Subtilisin inhibitor 1 is a small protease inhibitor from legumes. The site addressed here was an exposed strand and its flanking loops, offering backbone hydrogen bonds, aromatic rings and a few charges.

Target sequence: MEEKDEGQRSANPPLEKPNEGLPMSYNQPVESNNLKKTSWPKLVGTTSEEAQKKIKKEMGEADIQLIPPGYSVTFDFRSQRVRIYVDESDKVIRTPSIG

Starting minibinder, 64 residues: MFINFKDVKSPERLYREVKRMIKYLPIMSLEAGLEELYMVKANPPLPARLIRITEEEIARKRAS

Structure prediction before any mutation:
């Protein structure tokens, strides 16, 4: 599977890959020993509650932050955080990922 | 760095500052910033310009 490492990268868009270890790259999902999931593309379109439950079930101790569209950016990365971007109807509008 | 797009007094100065800053950020921070920039709902076209230079910088760091 691959080499590399930390993380990143979801498997679906093949833009990021392999970094190791992992299959799938960089931002790739990882399991307990080998692969660690770093993104959840299938959650787009679900509600924030459904997304939080699935991420907590799969990642356990995730620090989940719900973020509506806004007016500011920070360029801050946190390896234990998963940000969930939602619209005014509480639908997830971008793939949740670690960061 | 913290940027509030509702209170941008000089877009050109902000663009230059971001262009300088992103050279010193690791790829993971640049990717996090891109995700944030896609969600900004103020001051178009400034977020689009910042997205472009951030993507270019990610590409440069990956090529080196």
């Amino acid at each position: 599977m691959e080499e590399k490492d930390e993380g990143q990268r979801s498997a679906n868009p093949p833009l990021e890959k392999p970094n190791e270890g992992l299959p799938m790259s960089y931002n790739q999902p990882v399991e307990s020993n080998n692969l660690k999931k770093t993104s959840w593309p299938k959650l787009v379109g679900t509600t924030s509650e459904e997304a939080q439950k699935k991420i907590k079930k799969e990642m356990g101790e995730a620090d989940i932050q719900l973020i509506p569209p806004g007016y500011s950016v920070t360029f801050d990365f946190r390896s234990q955080r998963v940000r969930i971007y939602v619209d005014e109807s509480d639908k997830v509008i971008r793939t949740p990922s670690i960061g | 760095m913290f940027i509030n797009f509702k209170d941008v007094k000089s877009p050109e100065r902000l663009y230059r500052e971001v262009k300088r800053m992103i050279k010193y950020l690791p790829i993971m921070s640049l990717e996090a910033g891109l995700e944030e920039l896609y969600m900004v709902k103020a001051n178009p076209p400034l977020p689009a310009r910042l997205i472009r230079i951030t993507e270019e910088e990610i590409a440069r760091k990956r090529a080196s």

The binder's first strand paired with the target around V73, while its second helix ran past target F75, F77, R83, Y85 and R94. Each design below made one substitution in the parent, meaning the best design up to that point. All structures and binding effects came from computation, not from measurement.

## Design 1: A32N

Binder A32, in the second helix, rested against target F77. There was reason to expect stronger binding with A32N, which became the parent. The asparagine traded that contact for a hydrogen bond to the target's D76 backbone and packing against G99. Its amide probably helped by offering a hydrogen bond that a methyl group cannot.

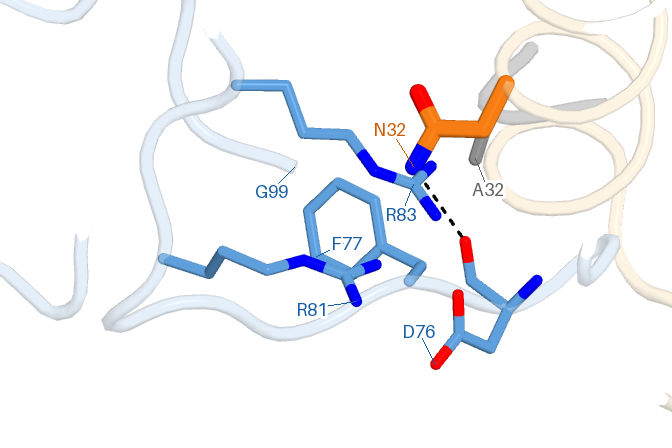
A32N, with the old side chain in gray, the new one in orange, and target residues including D76, F77 and G99 in blue. Throughout, dashed lines are the polar contacts of just the one model drawn; the text goes by what most predictions agree on, which may be fewer bonds.

## Design 2: M39Y

Binder M39, at the end of that helix, touched target P69, Y85 and I93 and shared a backbone hydrogen bond with G70. Following M39Y, the complex was predicted to be less stable. Tyrosine reached target R94 but lost P69 and the G70 bond, suggesting that its rigid ring fitted poorly.

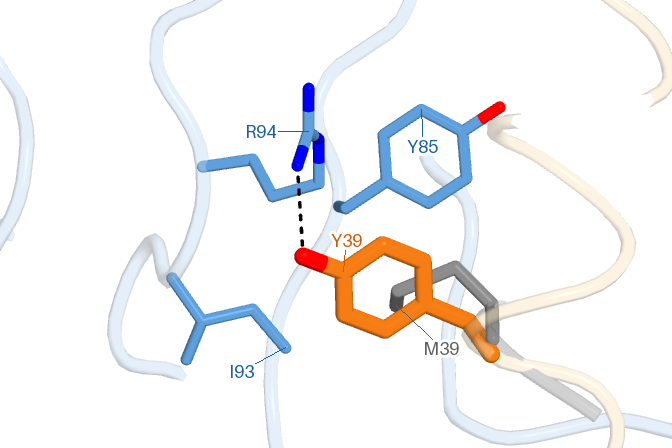
M39Y near target Y85, I93 and R94, with the parent overlaid on the new pose.

## Design 3: I3Q

In the binder's first strand, I3 met target V73 through both packing and backbone hydrogen bonding. Under I3Q, the modelled interface became far weaker. No reliable bound structure emerged, but glutamine may have supported the pairing less well than strand-favoring, nonpolar isoleucine.

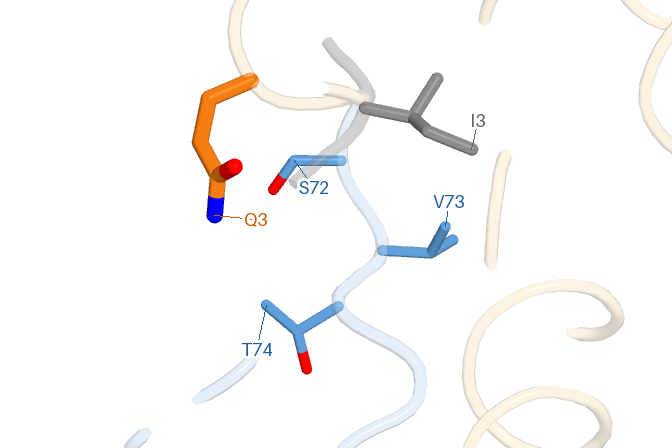
I3Q overlaid on the parent's pose, beside target S72, V73 and T74.

## Design 4: M39E

M39E put a charge where binder methionine met target P69, Y85 and I93. In this variant, computed binding was far weaker than in the parent. Glutamate formed a salt bridge with target R94 but gave up P69, I93 and the G70 bond, apparently a poor exchange.

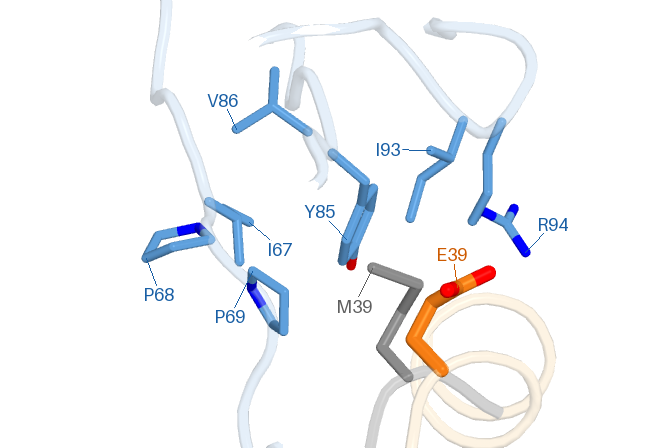
M39E among target P69, Y85, I93 and R94.

## Design 5: S29L

Binder S29, early in the second helix, only grazed target F75, D76 and F77. S29L was notable for a large predicted loss of binding. The binder could not be placed with confidence; perhaps leucine needed more room than the position allowed.

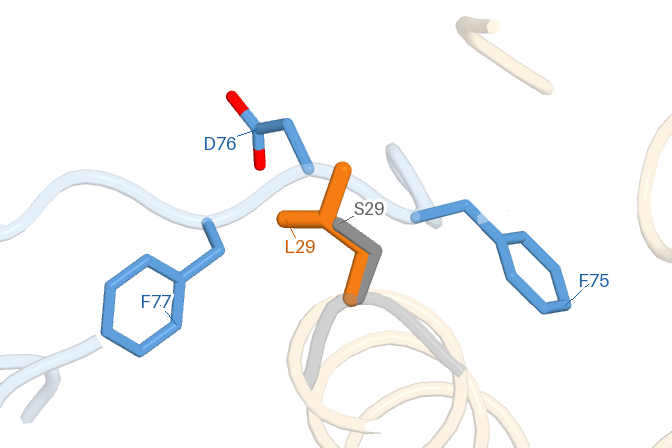
S29L overlaid on the parent's pose, near target F75, D76 and F77.

## Design 6: S29E

S29E replaced the same serine, at the fringe of target F75, D76 and F77. There was reason to expect much weaker binding. Again no dependable structure resulted. Size could explain both substitutions here, with repulsion from target D76 a possible extra cost for glutamate.

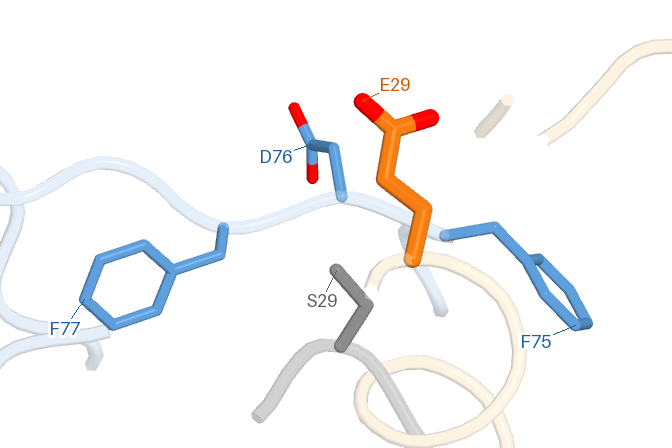
S29E beside target F75, D76 and F77.

## Design 7: E36R

Binder E36, in the second helix, touched target V73, hydrogen-bonded to T74 and the F75 backbone, and formed a salt bridge with R83, while lying near negatively charged D76. Following E36R, the predicted complex was far less stable. Its geometry was uncertain, but a long, positive side chain beside target R83 was a plausible cause.

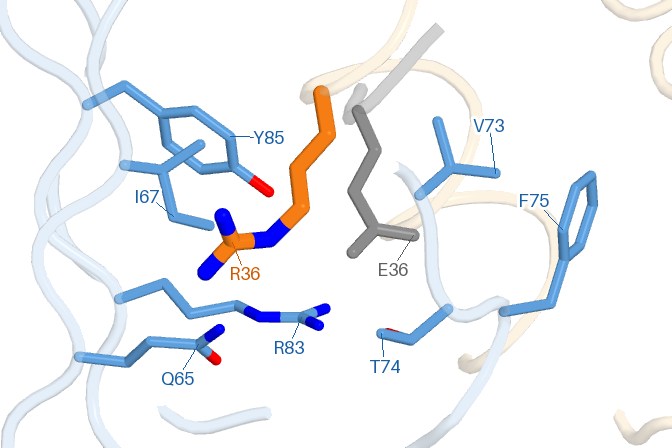
E36R overlaid on the parent's pose, with target V73, T74, F75 and R83.

## Design 8: E35D

Next door, binder E35 made a salt bridge with target R94. Under E35D, the computed interface became stronger, and the substitution joined A32N in the parent. Aspartate kept the bridge and added packing against target Y85 and R94, while binder Y38 also met R94. The shorter side chain probably allowed a closer fit.

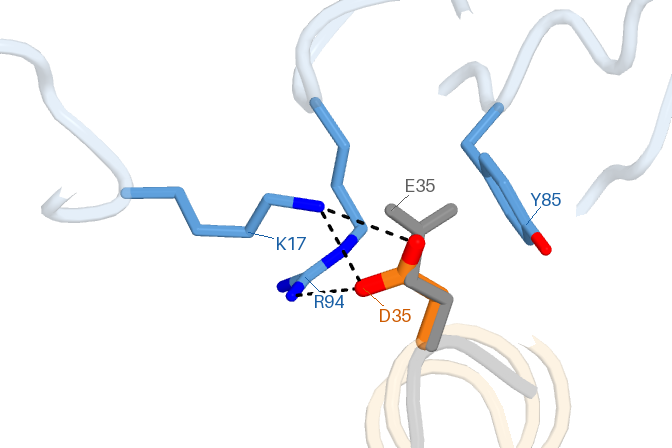
E35D near target Y85 and R94, with the previous parent overlaid on the new pose.

## Design 9: N32D

Binder N32 hydrogen-bonded to the target's D76 backbone and touched G99. In the N32D variant, predicted binding was far weaker than in the parent. No convincing pose was found. Aspartate is about the same size as asparagine, so the likely problem was its negative charge or its lack of a hydrogen bond donor.

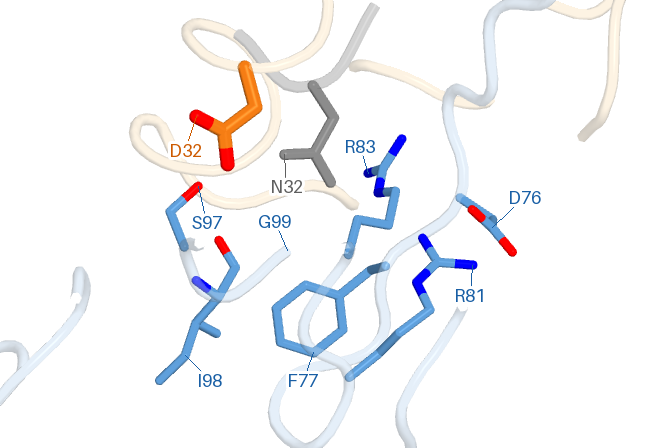
N32D among target D76, F77, R83 and G99.

## Design 10: M39L

In the current parent, M39 nestled against target P68, P69, Y85 and I93. M39L was of interest because it sharply reduced predicted binding. Leucine retained Y85 and I93 but lost both prolines and the backbone bond to target G70. Being nonpolar seemed insufficient without methionine's unbranched reach.

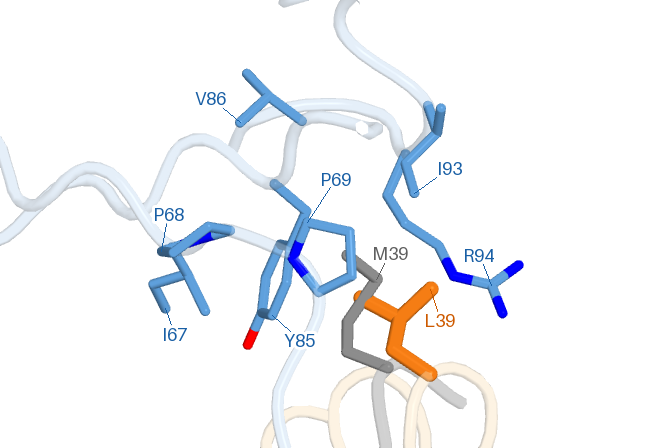
M39L among target P68, P69, Y85 and I93.

## Design 11: N32E

N32E replaced the binder amide that bonded to the target's D76 backbone. There was reason to expect a large drop in binding. The bound arrangement was unresolved, but as with aspartate, an acid near target D76 probably brought repulsion while removing a donor.

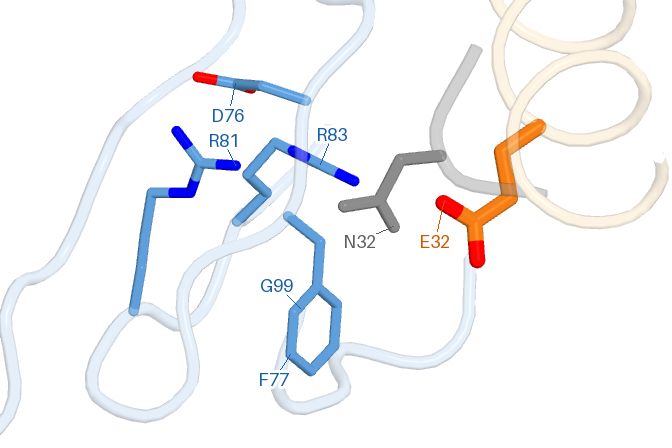
N32E near target D76, F77 and G99.

## Design 12: V40Y

Binder V40, in the loop after the second helix, lightly brushed target G70, S72 and V73. Following V40Y, the modelled complex was much less stable. Tyrosine packed against G70 and V73 and hydrogen-bonded to the S72 backbone, but binder D35 lost target Y85 and binder Y38 lost target R94. Accommodating the ring may have shifted the helix.

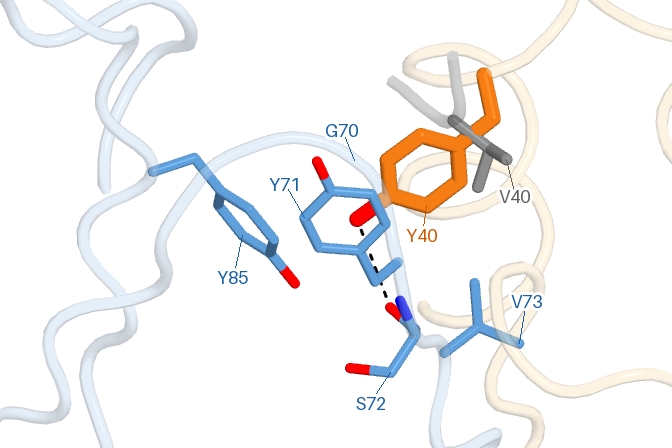
V40Y near target G70, S72 and V73, with the parent overlaid on the new pose.

## Design 13: M39E with D35

M39E again replaced the methionine lying against target P68, P69, Y85 and I93, now in a parent carrying E35D. Under this substitution, the predicted interface became far weaker. Glutamate bridged to target R94 and kept Y85 and I93. Like every replacement here, however, it lost P69 and the G70 bond, which probably mattered more.

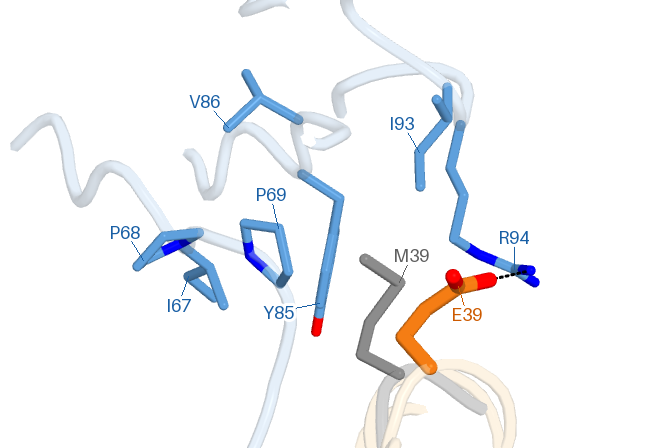
M39E beside target P68, P69, Y85, I93 and R94.

## Design 14: E36F

E36F removed the binder carboxylate that engaged target T74, F75 and R83. In this variant, computed binding was far weaker than in the parent. Phenylalanine touched target V73 and Y85, while binder L30 lost target F75 and binder A42 lost target Y71. The bulky ring may have disturbed the wider interface without repaying the lost polar bonds.

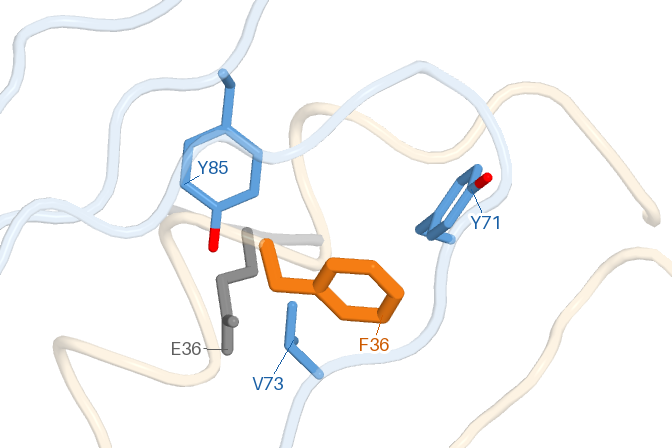
E36F near target Y71, V73 and Y85, with the parent overlaid on the new pose.

## Design 15: E31M

Binder E31 sat in the second helix without lasting target contact. E31M was instructive because it left predicted binding about the same, so the parent stayed. Methionine found no steady partner either, which likely explained the indifference.

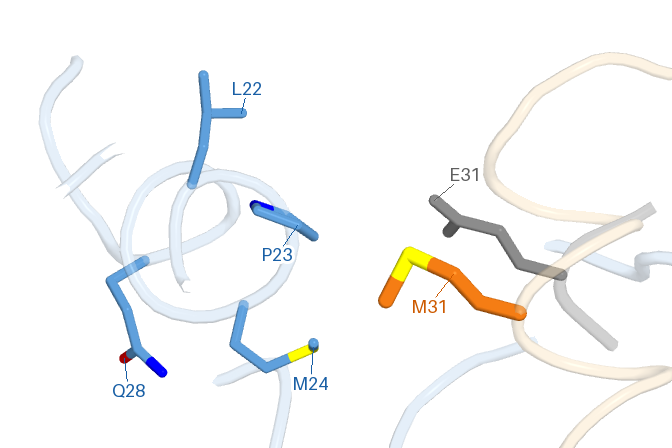
E31M with target L22, P23, M24 and Q28.

## Design 16: E36M

E36M also removed the binder carboxylate that engaged target T74, F75 and R83 and lay near D76. There was reason to expect stronger binding, and this design became the parent. Methionine packed against target I67, S72 and V73. Binder M39 also reached I67, and binder M1 gained a backbone hydrogen bond with target F75, though some packing elsewhere was lost.

Unlike arginine or phenylalanine, a slim, neutral chain apparently fitted well enough to outweigh the lost polar bonds. Relief of repulsion from target D76 may have contributed, but all three substitutions removed that negative charge.

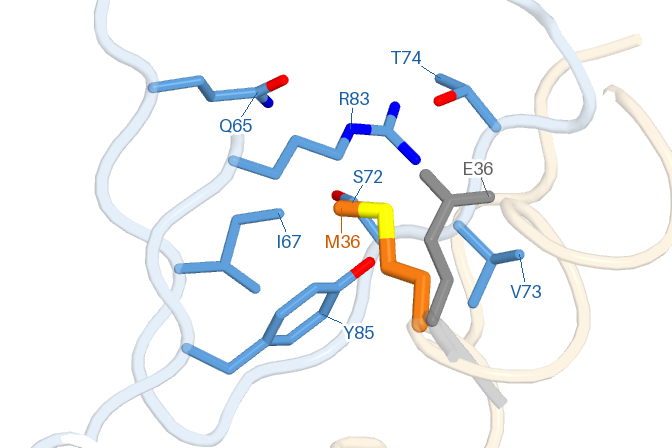
E36M among target I67, S72, V73, T74 and R83.

## Design 17: F5Y

Binder F5, just past the first strand, lay against target Y71 and V73 and made a backbone hydrogen bond with Y71. Following F5Y, the computed complex was less stable. Tyrosine kept both Y71 interactions but lost V73, perhaps because the ring shifted to accommodate its hydroxyl.

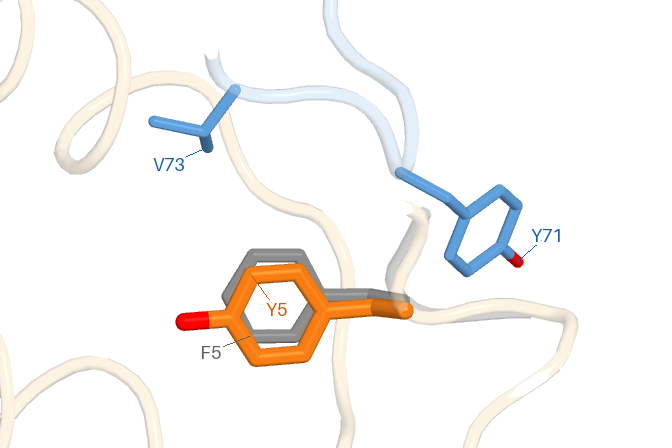
F5Y beside target Y71 and V73, with the parent overlaid on the new pose.

## Design 18: L25P

Binder L25, in the loop between the first two helices, leaned on target F75. Under L25P, the modelled interface became much weaker. No trustworthy pose remained to inspect, but proline could have both distorted the loop and reduced its cover of F75.

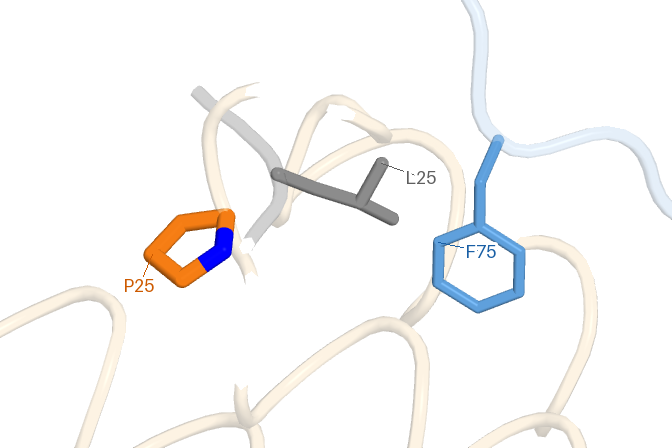
L25P overlaid on the parent's pose, next to target F75.

## Design 19: Y38W

Binder Y38, in the second helix, had no consistent target contact in this parent. In the Y38W variant, predicted binding was about as strong as before, and the substitution was not kept. Tryptophan only skimmed target R94, probably too lightly to matter.

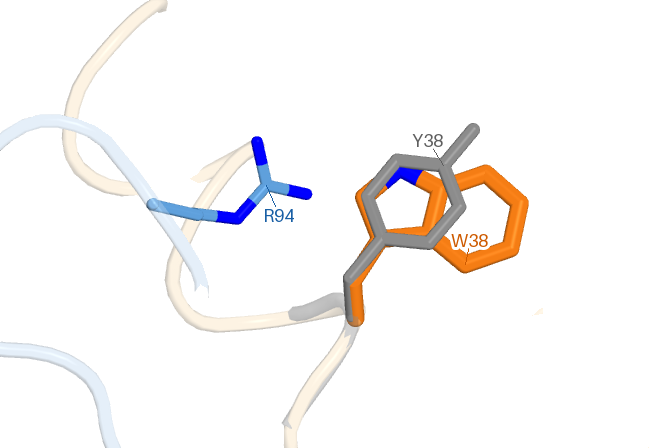
Y38W near target R94.

## What this target wants

The best design was A32N+E35D+E36M, with a confidently modelled interface and far stronger predicted binding than the start.

Final sequence: MFINFKDVKSPERLYREVKRMIKYLPIMSLENGLDMLYMVKANPPLPARLIRITEEEIARKRAS

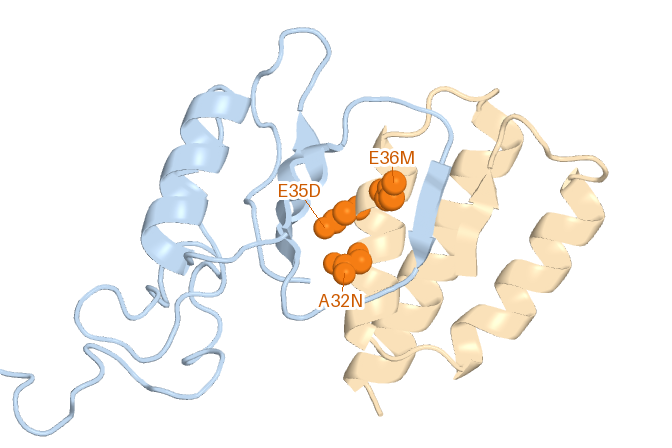
The final complex, with the target in pale blue, the binder in pale orange and the side chains of A32N+E35D+E36M as orange spheres.

The predictions favored backbone pairing backed by nonpolar packing. Binder M1, I3 and F5 hydrogen-bonded to the backbones of target F75, V73 and Y71, respectively, and binder M39 and K41 to that of G70. Binder L25, L30 and L37 covered target F75. Isoleucine was preferred to glutamine at binder position 3, and phenylalanine to tyrosine at 5.

Along the binder's second helix, the predictions favored a small residue at 29, a neutral amide at 32 for the target's D76 backbone, and a short acid at 35 for target R94. Flexible methionines suited 36 and 39, on the nonpolar surface around target I67. Binder positions 31 and 38 each tolerated the one substitution tried.

They argued against acids at binder positions 29, 32 and 39, leucine at 29 or 39, arginine or phenylalanine at 36, tyrosine at 39 or 40, and proline at 25. In these models, a new salt bridge or hydrogen bond was no guarantee of stronger binding when the surrounding fit suffered.